The target was ribosomal-protein-S5-alanine N-acetyltransferase from Vibrio.

Target sequence: MFKDFFNIDGKSYSISLLSVSDSKPITDYYKRNNKHLTQWEPRSNDNLEMQSNWQKYISSIIREYNLARFFSFVVKVDSKIVGIININDVKKKPHYSCNISYSSDLAYQGRGIIKSSIDIILEWMAKYQKIKYVTAYCMTNNKKSLKLLNSLNFQRIGLFKDYAIVNNEWKDFYLLKKELTQIF

Starting minibinder sequence: DEEREQAAKLLENEKLIKKLREEGDKLYEQIDAAFEKGEEPSEELFERLDDVFRRLQDALMWQAENN

Co-folded model of the target and the binder:
């Protein structure tokens, strides 16, 4: 089962797949962070601050993990979820592609935590899932996320005008792409 | 004979993967049925689903490494 670790400033962070035992910690993550995240993220109608919604959701995505269609990773420090990284829309032949989305705890931003986590996850995707390229969508005014994607060597390849509703308004998103290390 | 042993291990692992997927689907159906009735599924059902998931991911990673 995937699990990995890295250190930043003397603290150890773990990366693992979201499991049903994480239903409480991930509920708490959204209770802490929902306000600062809602300005950047398209949202469904689900209440992310309700633990039973997470129990139901996590149970449903375990099948997707087993089919390698979707992976949700959590980053932890001191038993606390401080980041979430989703690998969406995993496609095999003829594309060998996926999409990445992520968020982080407000108190843990700017420390390289999400960057280090994405580096590790994308190496795993290239090795075990044979993924050749990864896409990301980012609101055009989300400067912090654009800086992160640039630091990960994502390149802007397009603009989707009116791509998604965020805070009840249609928003423009950049489409970015990263090619992973070639493996035959 | 090492090739025959490896082929047998691959076949047994494929059977294990199939069994674990079927077991996981049954557990998910029980959990989903409880939610449809407006009930909270037992913690034991969630623990069993997590255990099946862990075992299945280990088998899939072994398959990827020993293809």
């Amino acid at each position: 089962m995937f699990k990995d670790f890295f250190n930043i400033d003397g603290k150890s962070y773990s990366i693992s797949l979201l499991s049903v035992s994480d239903s409480k910690p991930i509920t708490d993550y959204y209770k802490r962070n929902n306000k600062h995240l809602t300005q950047w993220e398209p949202r469904s109608n689900d209440n992310l601050e309700m633990q039973s919604n997470w129990q139901k959701y996590i149970s449903s995505i375990i099948r997707e993990y087993n089919l390698a269609r979707f992976f949700s990773f959590v980053v932890k420090v001191d038993s606390k979820i401080v980041g979430i990284i989703n690998i969406n829309d995993v496609k095999k032949k003829p594309h060998y592609s996926c999409n990445i989305s992520y968020s982080s705890d407000l108190a843990y931003q700017g420390r390289g935590i999400i960057k280090s986590s994405i580096d590790i996850i994308l190496e795993w995707m290239a090795k075990y899932q044979k993924i050749k390229y990864v896409t990301a969508y980012c609101m055009t005014n989300n400067k912090k996320s654009l800086k992160l994607l640039n630091s990960l060597n994502f390149q802007r390849i397009g603009l989707f005008k009116d791509y998604a509703i965020v805070n009840n308004e249609w928003k423009d998103f950049y489409l970015l792409k990263k090619e992973l290390t070639q493996i035959f | 004979d090492e090739e025959r042993e490896q082929a047998a291990k691959l076949l047994e692992n494929e059977k294990l993967i199939k069994k674990l997927r079927e077991e996981g689907d049954k557990l998910y159906e029980q959990i989903d049925a409880a939610f449809e009735k407006g009930e909270e599924p037992s913690e034991e059902l969630f623990e069993r689903l997590d255990d099946v998931f862990r075992r299945l991911q280990d088998a899939l990673m072994w398959q990827a490494e020993n293809n």

All structures were computed, and every effect on binding is a prediction drawn from them, not a measurement.

The first step mutated tyrosine 28 to arginine in helix 1 of the binder. The starting design had no reliable placement on the target, so no contacts could be assigned to Tyr28. The variant was a poorer predicted binder. It too lacked a dependable pose, leaving no contacts to explain the cost of trading an aromatic ring for a positive charge. The starting design remained the baseline.

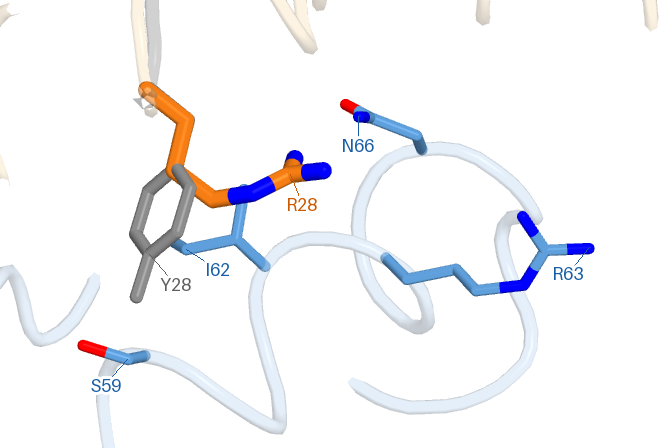
Tyrosine 28 to arginine near target Ser59, Ile62, Arg63 and Asn66, with the old binder laid onto the new pose, the old side chain gray, the new one orange and target residues blue. Dashes in these pictures mark polar contacts in a single prediction; the description keeps to bonds found in a majority of the models.

Step 2 changed phenylalanine 53 to methionine in binder helix 2, where the old residue likewise had no assignable partners. The calculation strongly favored the mutation, and this design became the baseline. The binder now took a defined position, with Met53 against target Met1, Ser19, Ile62 and Tyr65. A flexible, unbranched side chain probably fitted this largely nonpolar patch more easily than a rigid ring.

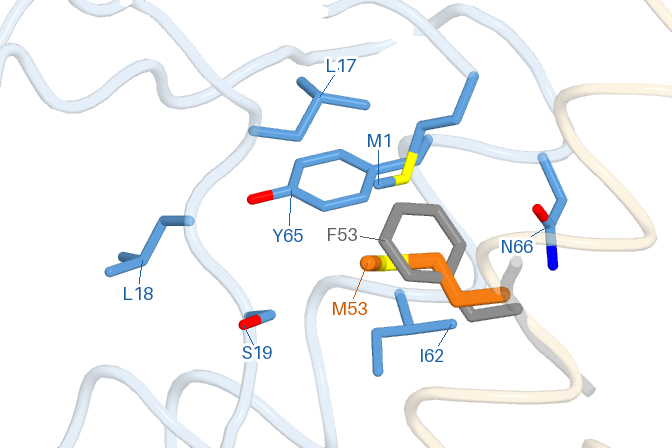
Phenylalanine 53 to methionine, with target residues including Met1, Ser19, Ile62 and Tyr65.

Next came leucine 60 to arginine, at a helix 2 position that only grazed target Asn66. The variant was predicted to bind far worse and was dropped. It could no longer be placed reliably on the target. A long, charged side chain may have disturbed the edge of the interface, but the marginal contact of Leu60 did not explain so large an effect.

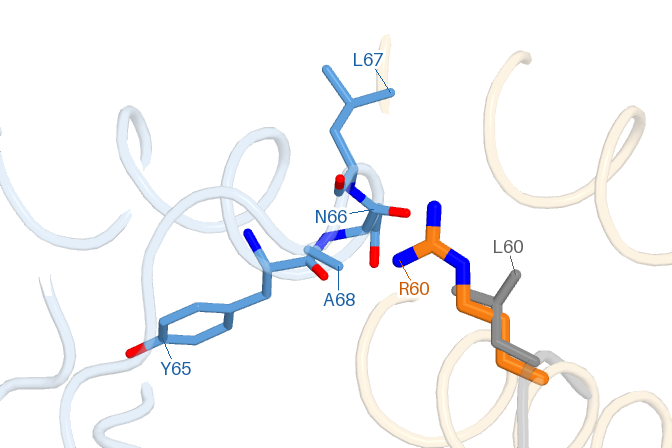
Leucine 60 to arginine near target Tyr65, Asn66, Leu67 and Ala68, with the variant laid onto the earlier pose.

In step 4, leucine 49 to phenylalanine altered a helix 2 residue that rested against target Ser59 and Ile62. This mutation was strongly disfavored by the calculation and was not kept. No dependable binding arrangement remained, suggesting that the space occupied by leucine could not take a broad aromatic ring.

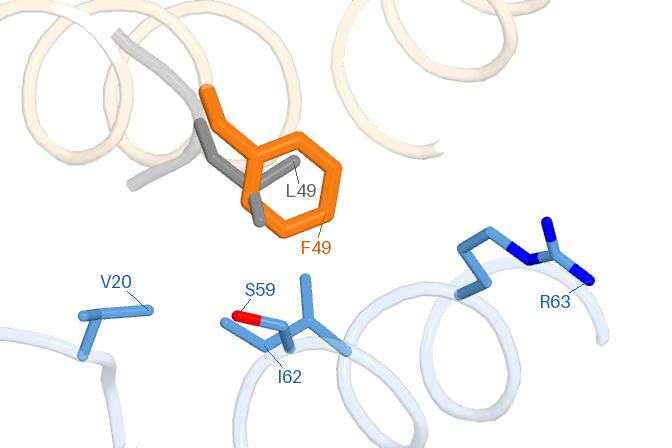
Leucine 49 to phenylalanine, with target Val20, Ser59, Ile62 and Arg63.

Step 5 mutated glutamate 65 to alanine near the end of helix 2, where Glu65 lay against target Tyr128 and formed a hydrogen bond with it. Predicted binding was essentially unchanged, and the baseline kept its glutamate. Ala65 made no persistent contact with the target. The Tyr128 interaction therefore seemed dispensable, perhaps because a hydrogen bond at the rim of an interface gains little over bonding to water.

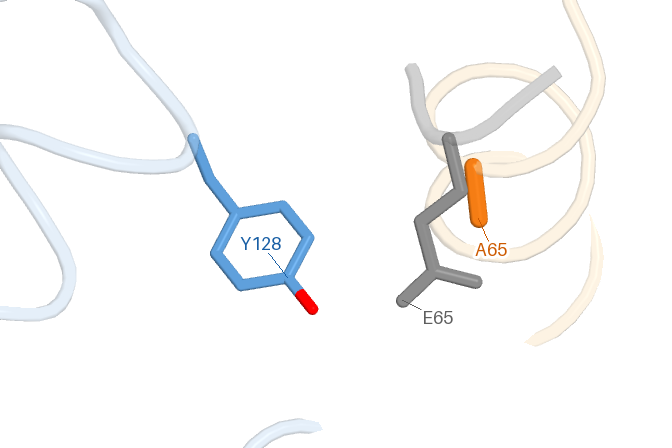
Glutamate 65 to alanine, beside target Tyr128.

The same contact with target Tyr128 was involved in step 6, glutamate 65 to isoleucine. The result was a much poorer predicted binder, and Glu65 stayed. The variant had no well-defined position on the target. Because alanine had been tolerated, the missing hydrogen bond was an unlikely cause; the bulk of the β-branched isoleucine, or its lower preference for helices, was more plausible.

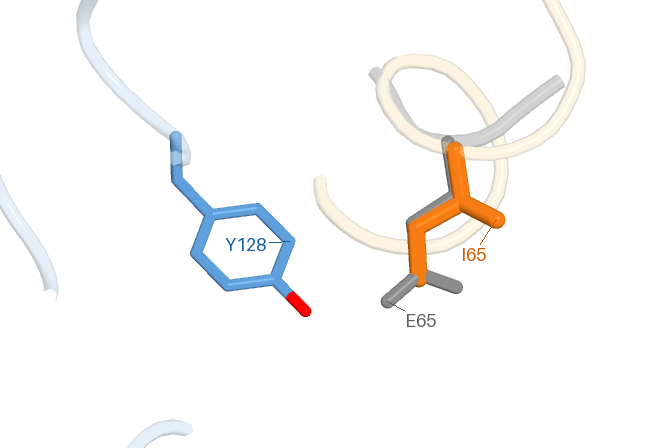
Glutamate 65 to isoleucine beside target Tyr128, with the variant laid onto the earlier pose.

Step 7, glutamate 65 to arginine, reversed the charge of the side chain bonded to target Tyr128. It was predicted to weaken binding greatly and was rejected. Arg65 only brushed Tyr128, although lost contact alone could not account for the outcome, given the alanine result. The added length or positive charge may have been unfavorable in itself.

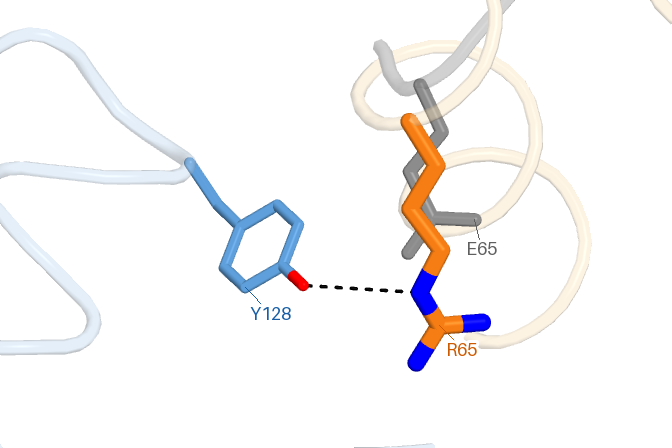
Glutamate 65 to arginine, beside target Tyr128.

Leucine 56 to valine, in step 8, shortened a helix 2 side chain that sat against target Asn66. This design was predicted to bind better and became the baseline, carrying both Met53 and Val56. Valine kept the contact with Asn66. Elsewhere in the binder, Arg21 came to lie against that same asparagine, while Gln57 lost its hydrogen bond to it. The smaller side chain may have let helix 1 settle closer to the target.

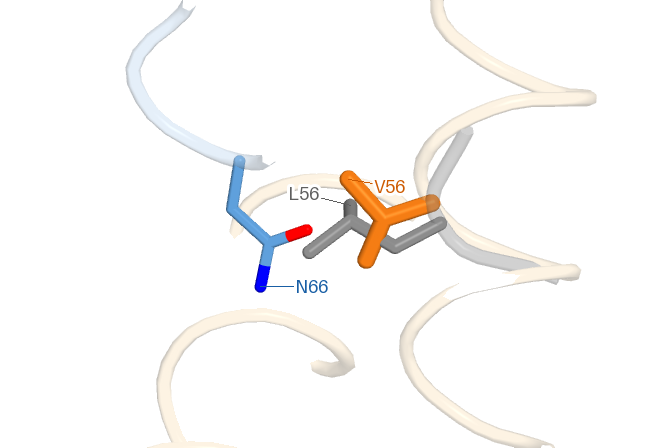
Leucine 56 to valine, beside target Asn66.

Step 9 repeated leucine 49 to phenylalanine on the new baseline, in which Leu49 still contacted target Ser59 and Ile62. Once again the variant was a far poorer predicted binder and was discarded. As before, it lacked a reliable pose. Seeing this in both backgrounds supported the inference that the ring was too bulky or rigid for the site.

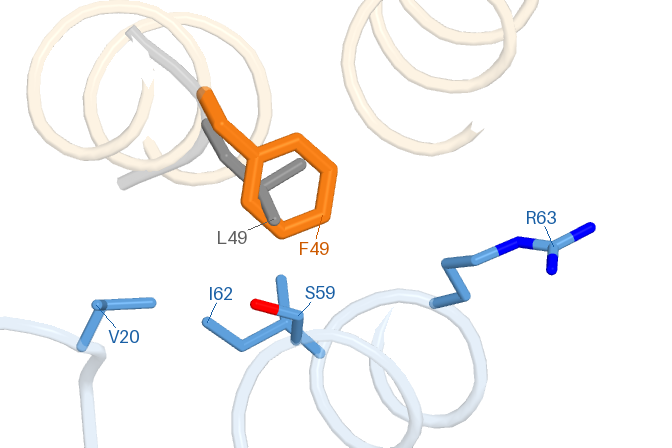
Leucine 49 to phenylalanine in the Val56 design, with target Val20, Ser59, Ile62 and Arg63.

Leucine 60 to arginine also recurred, in step 10, with Leu60 still at the fringe of target Asn66. This time the calculation showed no clear preference, and the baseline stood. Arg60 lightly touched target Asn66 and Ala68, and binder Arg21 lost a hydrogen bond to the Asn66 backbone. The contrast with step 3 suggested that Val56 made the arginine tolerable, though the contacts did not show how.

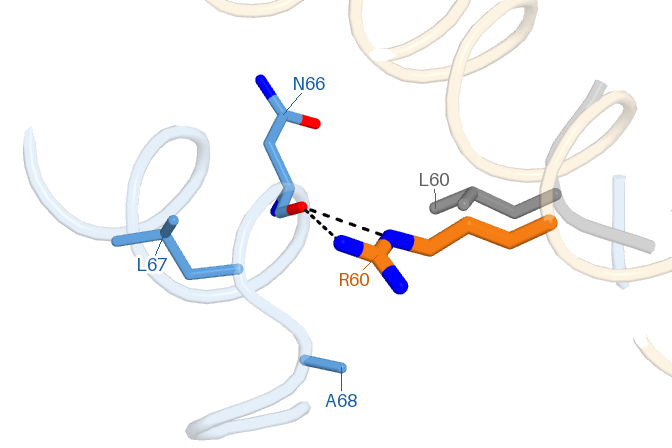
Leucine 60 to arginine in the Val56 design, with target Asn66, Leu67 and Ala68.

Step 11 changed aspartate 50 to lysine in helix 2. Asp50 had nestled against target Ser19 and Val20 and formed hydrogen bonds to the backbone of Val20 and Ser21. The mutation was predicted to weaken binding sharply and was not carried forward. The variant found no settled placement. A short carboxylate is well suited to accepting hydrogen bonds from backbone amides at the start of a helix, a role that the long, positive lysine presumably could not fill.

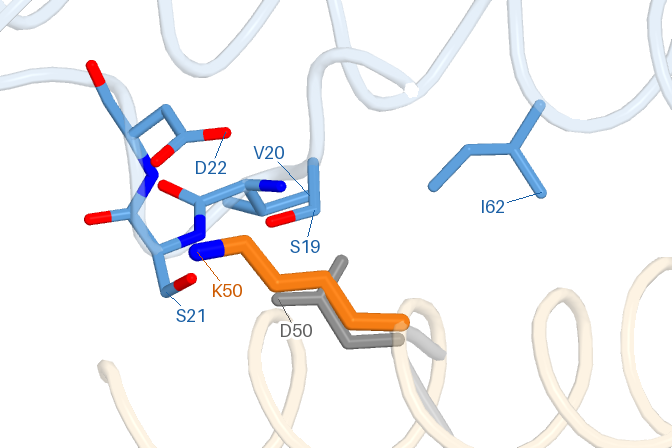
Aspartate 50 to lysine near target Ser19, Val20, Ser21 and Asp22, with the variant laid onto the earlier pose.

Another charge reversal in helix 2 followed, glutamate 43 to lysine, at a residue with no lasting target contact. The variant was predicted to bind about as well as the baseline, which was retained. Lys43 did not engage the target either, so the charge probably mattered little this far from the interface.

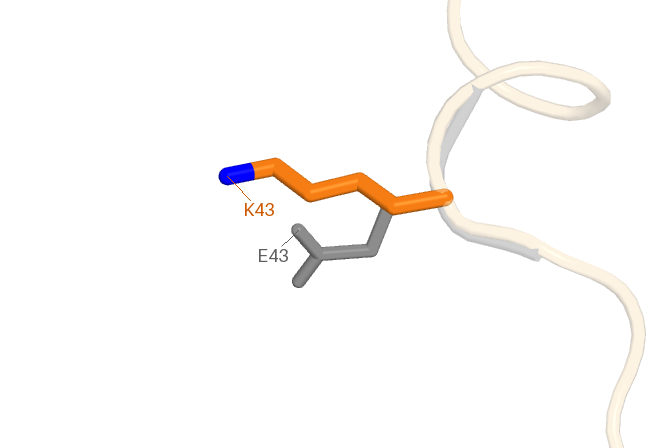
Glutamate 43 to lysine, with no target residue near enough to be drawn.

In step 13, leucine 49 to methionine again replaced the side chain facing target Ser59 and Ile62. The effect on predicted binding was neutral, and Leu49 was kept. Met49 reached the same partners, although binder Phe35 lost its contact with target Gln55. Being flexible and close to leucine in volume, methionine apparently fitted where phenylalanine had not.

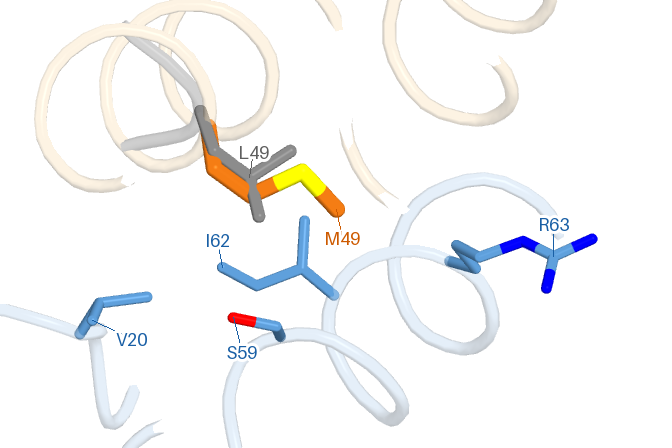
Leucine 49 to methionine, with target Val20, Ser59, Ile62 and Arg63.

Step 14 mutated glutamine 57 to leucine in helix 2. Gln57 had lain against target Met1 and Leu17 while hydrogen bonding to the backbone of target Tyr65. The calculation heavily disfavored the change, so glutamine remained. Leu57 only skimmed target Met1, Leu17, Tyr65 and Phe71, and binder Met61 shifted from target Met1 to Trp124. The site probably needed both the reach of glutamine and its polar tip, neither of which leucine offered.

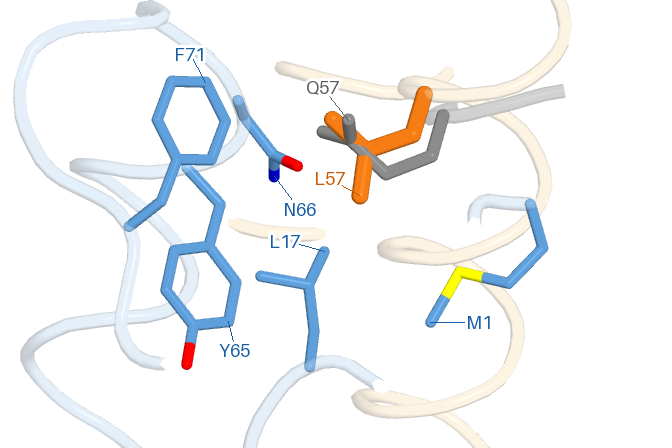
Glutamine 57 to leucine, with target Met1, Leu17, Tyr65, Asn66 and Phe71.

Methionine 53 to histidine, in step 15, replaced a side chain then in contact with target Met1, Ile62 and Tyr65. The variant was predicted to bind much worse and was set aside. Its position on the target was uncertain, as with the original phenylalanine. Both results pointed to a site that accommodated rings poorly, and the polarity of histidine may have added to the mismatch.

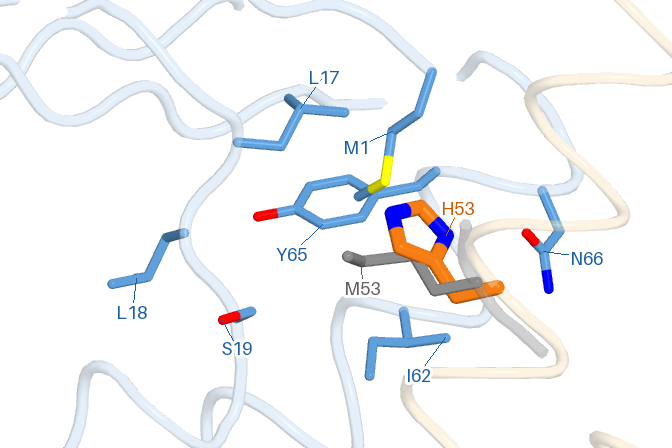
Methionine 53 to histidine, with target residues including Met1, Leu17, Ile62 and Tyr65.

Step 16 changed aspartate 58 to threonine, at a helix 2 residue that leaned on target Met1 and hydrogen bonded to its backbone. The mutation was neither favored nor disfavored by the calculation, and the baseline was unchanged. Thr58 preserved the hydrogen bond but not the packing. Binder Gln57 also lost contact with Met1, as did binder Phe35 with target Gln55. A small polar side chain able to keep the backbone bond seemed sufficient.

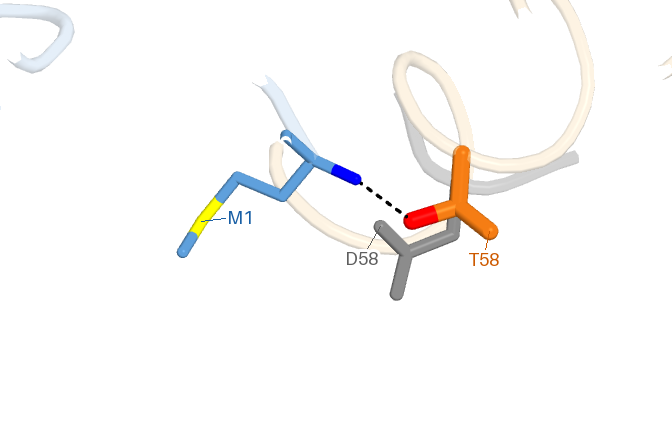
Aspartate 58 to threonine, beside target Met1.

In helix 1, step 17 mutated arginine 21 to isoleucine. Arg21 had rested on target Asn66 and formed a hydrogen bond to its backbone. The mutation was predicted to strengthen binding and joined Met53 and Val56 in the baseline. Ile21 kept the packing without the hydrogen bond, while binder Gln57 exchanged its bond to the target Tyr65 backbone for one to Asn66. A compact nonpolar side chain may have covered Asn66 at a lower cost in lost flexibility, and the shift of Gln57 may also have contributed.

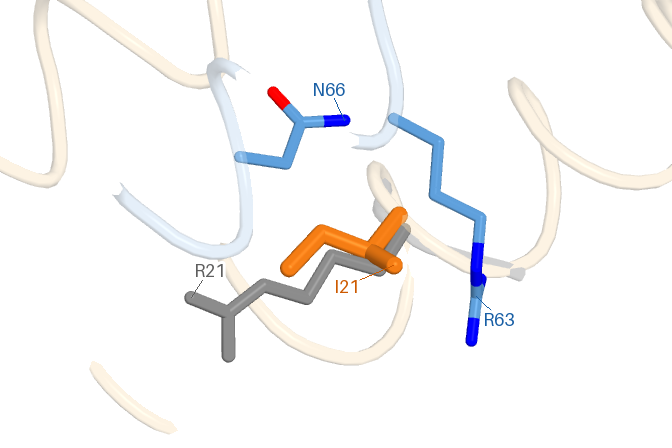
Arginine 21 to isoleucine, with target Arg63 and Asn66.

Step 18, leucine 49 to valine, shortened the side chain lying against target Ser59 and Ile62. This gave a poorer predicted binder, and leucine was retained. Val49 made only glancing contact with target Val20 and Ile62, and binder Phe35 parted from target Gln55. That Phe35 contact had also been lost in neutral steps, so the likelier cause was that valine underfilled a space that suited leucine and methionine.

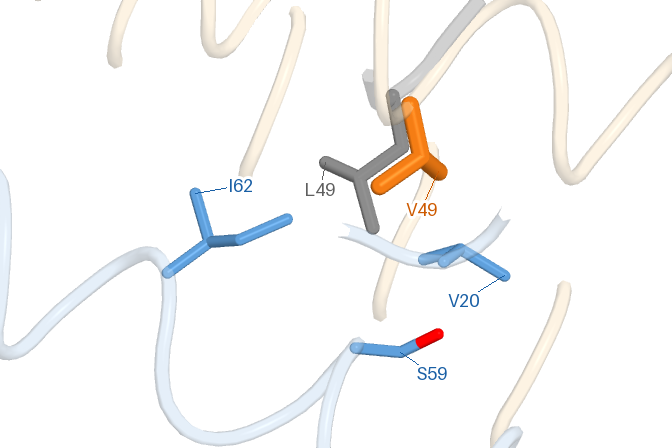
Leucine 49 to valine, with target Val20, Ser59 and Ile62.

The best design overall was that of step 17, which combined arginine 21 to isoleucine, phenylalanine 53 to methionine and leucine 56 to valine. It was a far better predicted binder than the starting design and had a well-defined modeled interface.

Final sequence: DEEREQAAKLLENEKLIKKLIEEGDKLYEQIDAAFEKGEEPSEELFERLDDVMRRVQDALMWQAENN

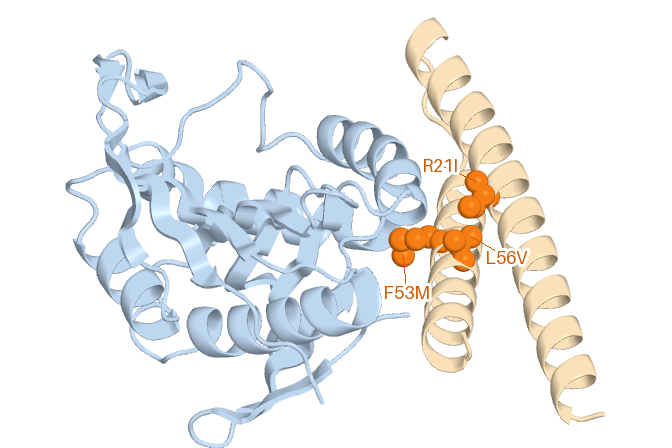
The whole final complex, with the target pale blue, the binder pale orange and the side chains that differ from the start as orange spheres.

In this model, helix 2 carried most of the interface, from binder Phe46 on target Val20 and Gln55, through Arg54, Asp58 and Met61 around target Met1, to Ala64 and Glu65 on target Tyr128. Helix 1 added Ile21 on target Asn66, a salt bridge from Asp25 to target Arg63, Tyr28 on target Ser59 and Ser60, and Phe35 on target Gln55 and Lys56. Binder positions 25, 35, 46, 54, 61 and 64 were never mutated, so their preferences remained untested.

The predictions favored, above all, a flexible nonpolar methionine at binder position 53, against target Ile62 and Tyr65, with leucine or methionine beside it at 49. They favored polar anchors on either side: aspartate at 50 for the backbone of target Val20 and Ser21, and glutamine at 57 for target Tyr65 or Asn66. Around Asn66 they preferred compact nonpolar residues, valine at binder position 56 and isoleucine at 21. Lysine at 43, threonine at 58 and alanine at 65 were tolerated without gain. The calculation disfavored rings at 49 and 53, a short valine at 49, lysine at 50, leucine at 57, and isoleucine or arginine at 65. Arginine was also disfavored at 28, where it was tried only in the starting design, and at 60, where the penalty appeared only before Val56 was present.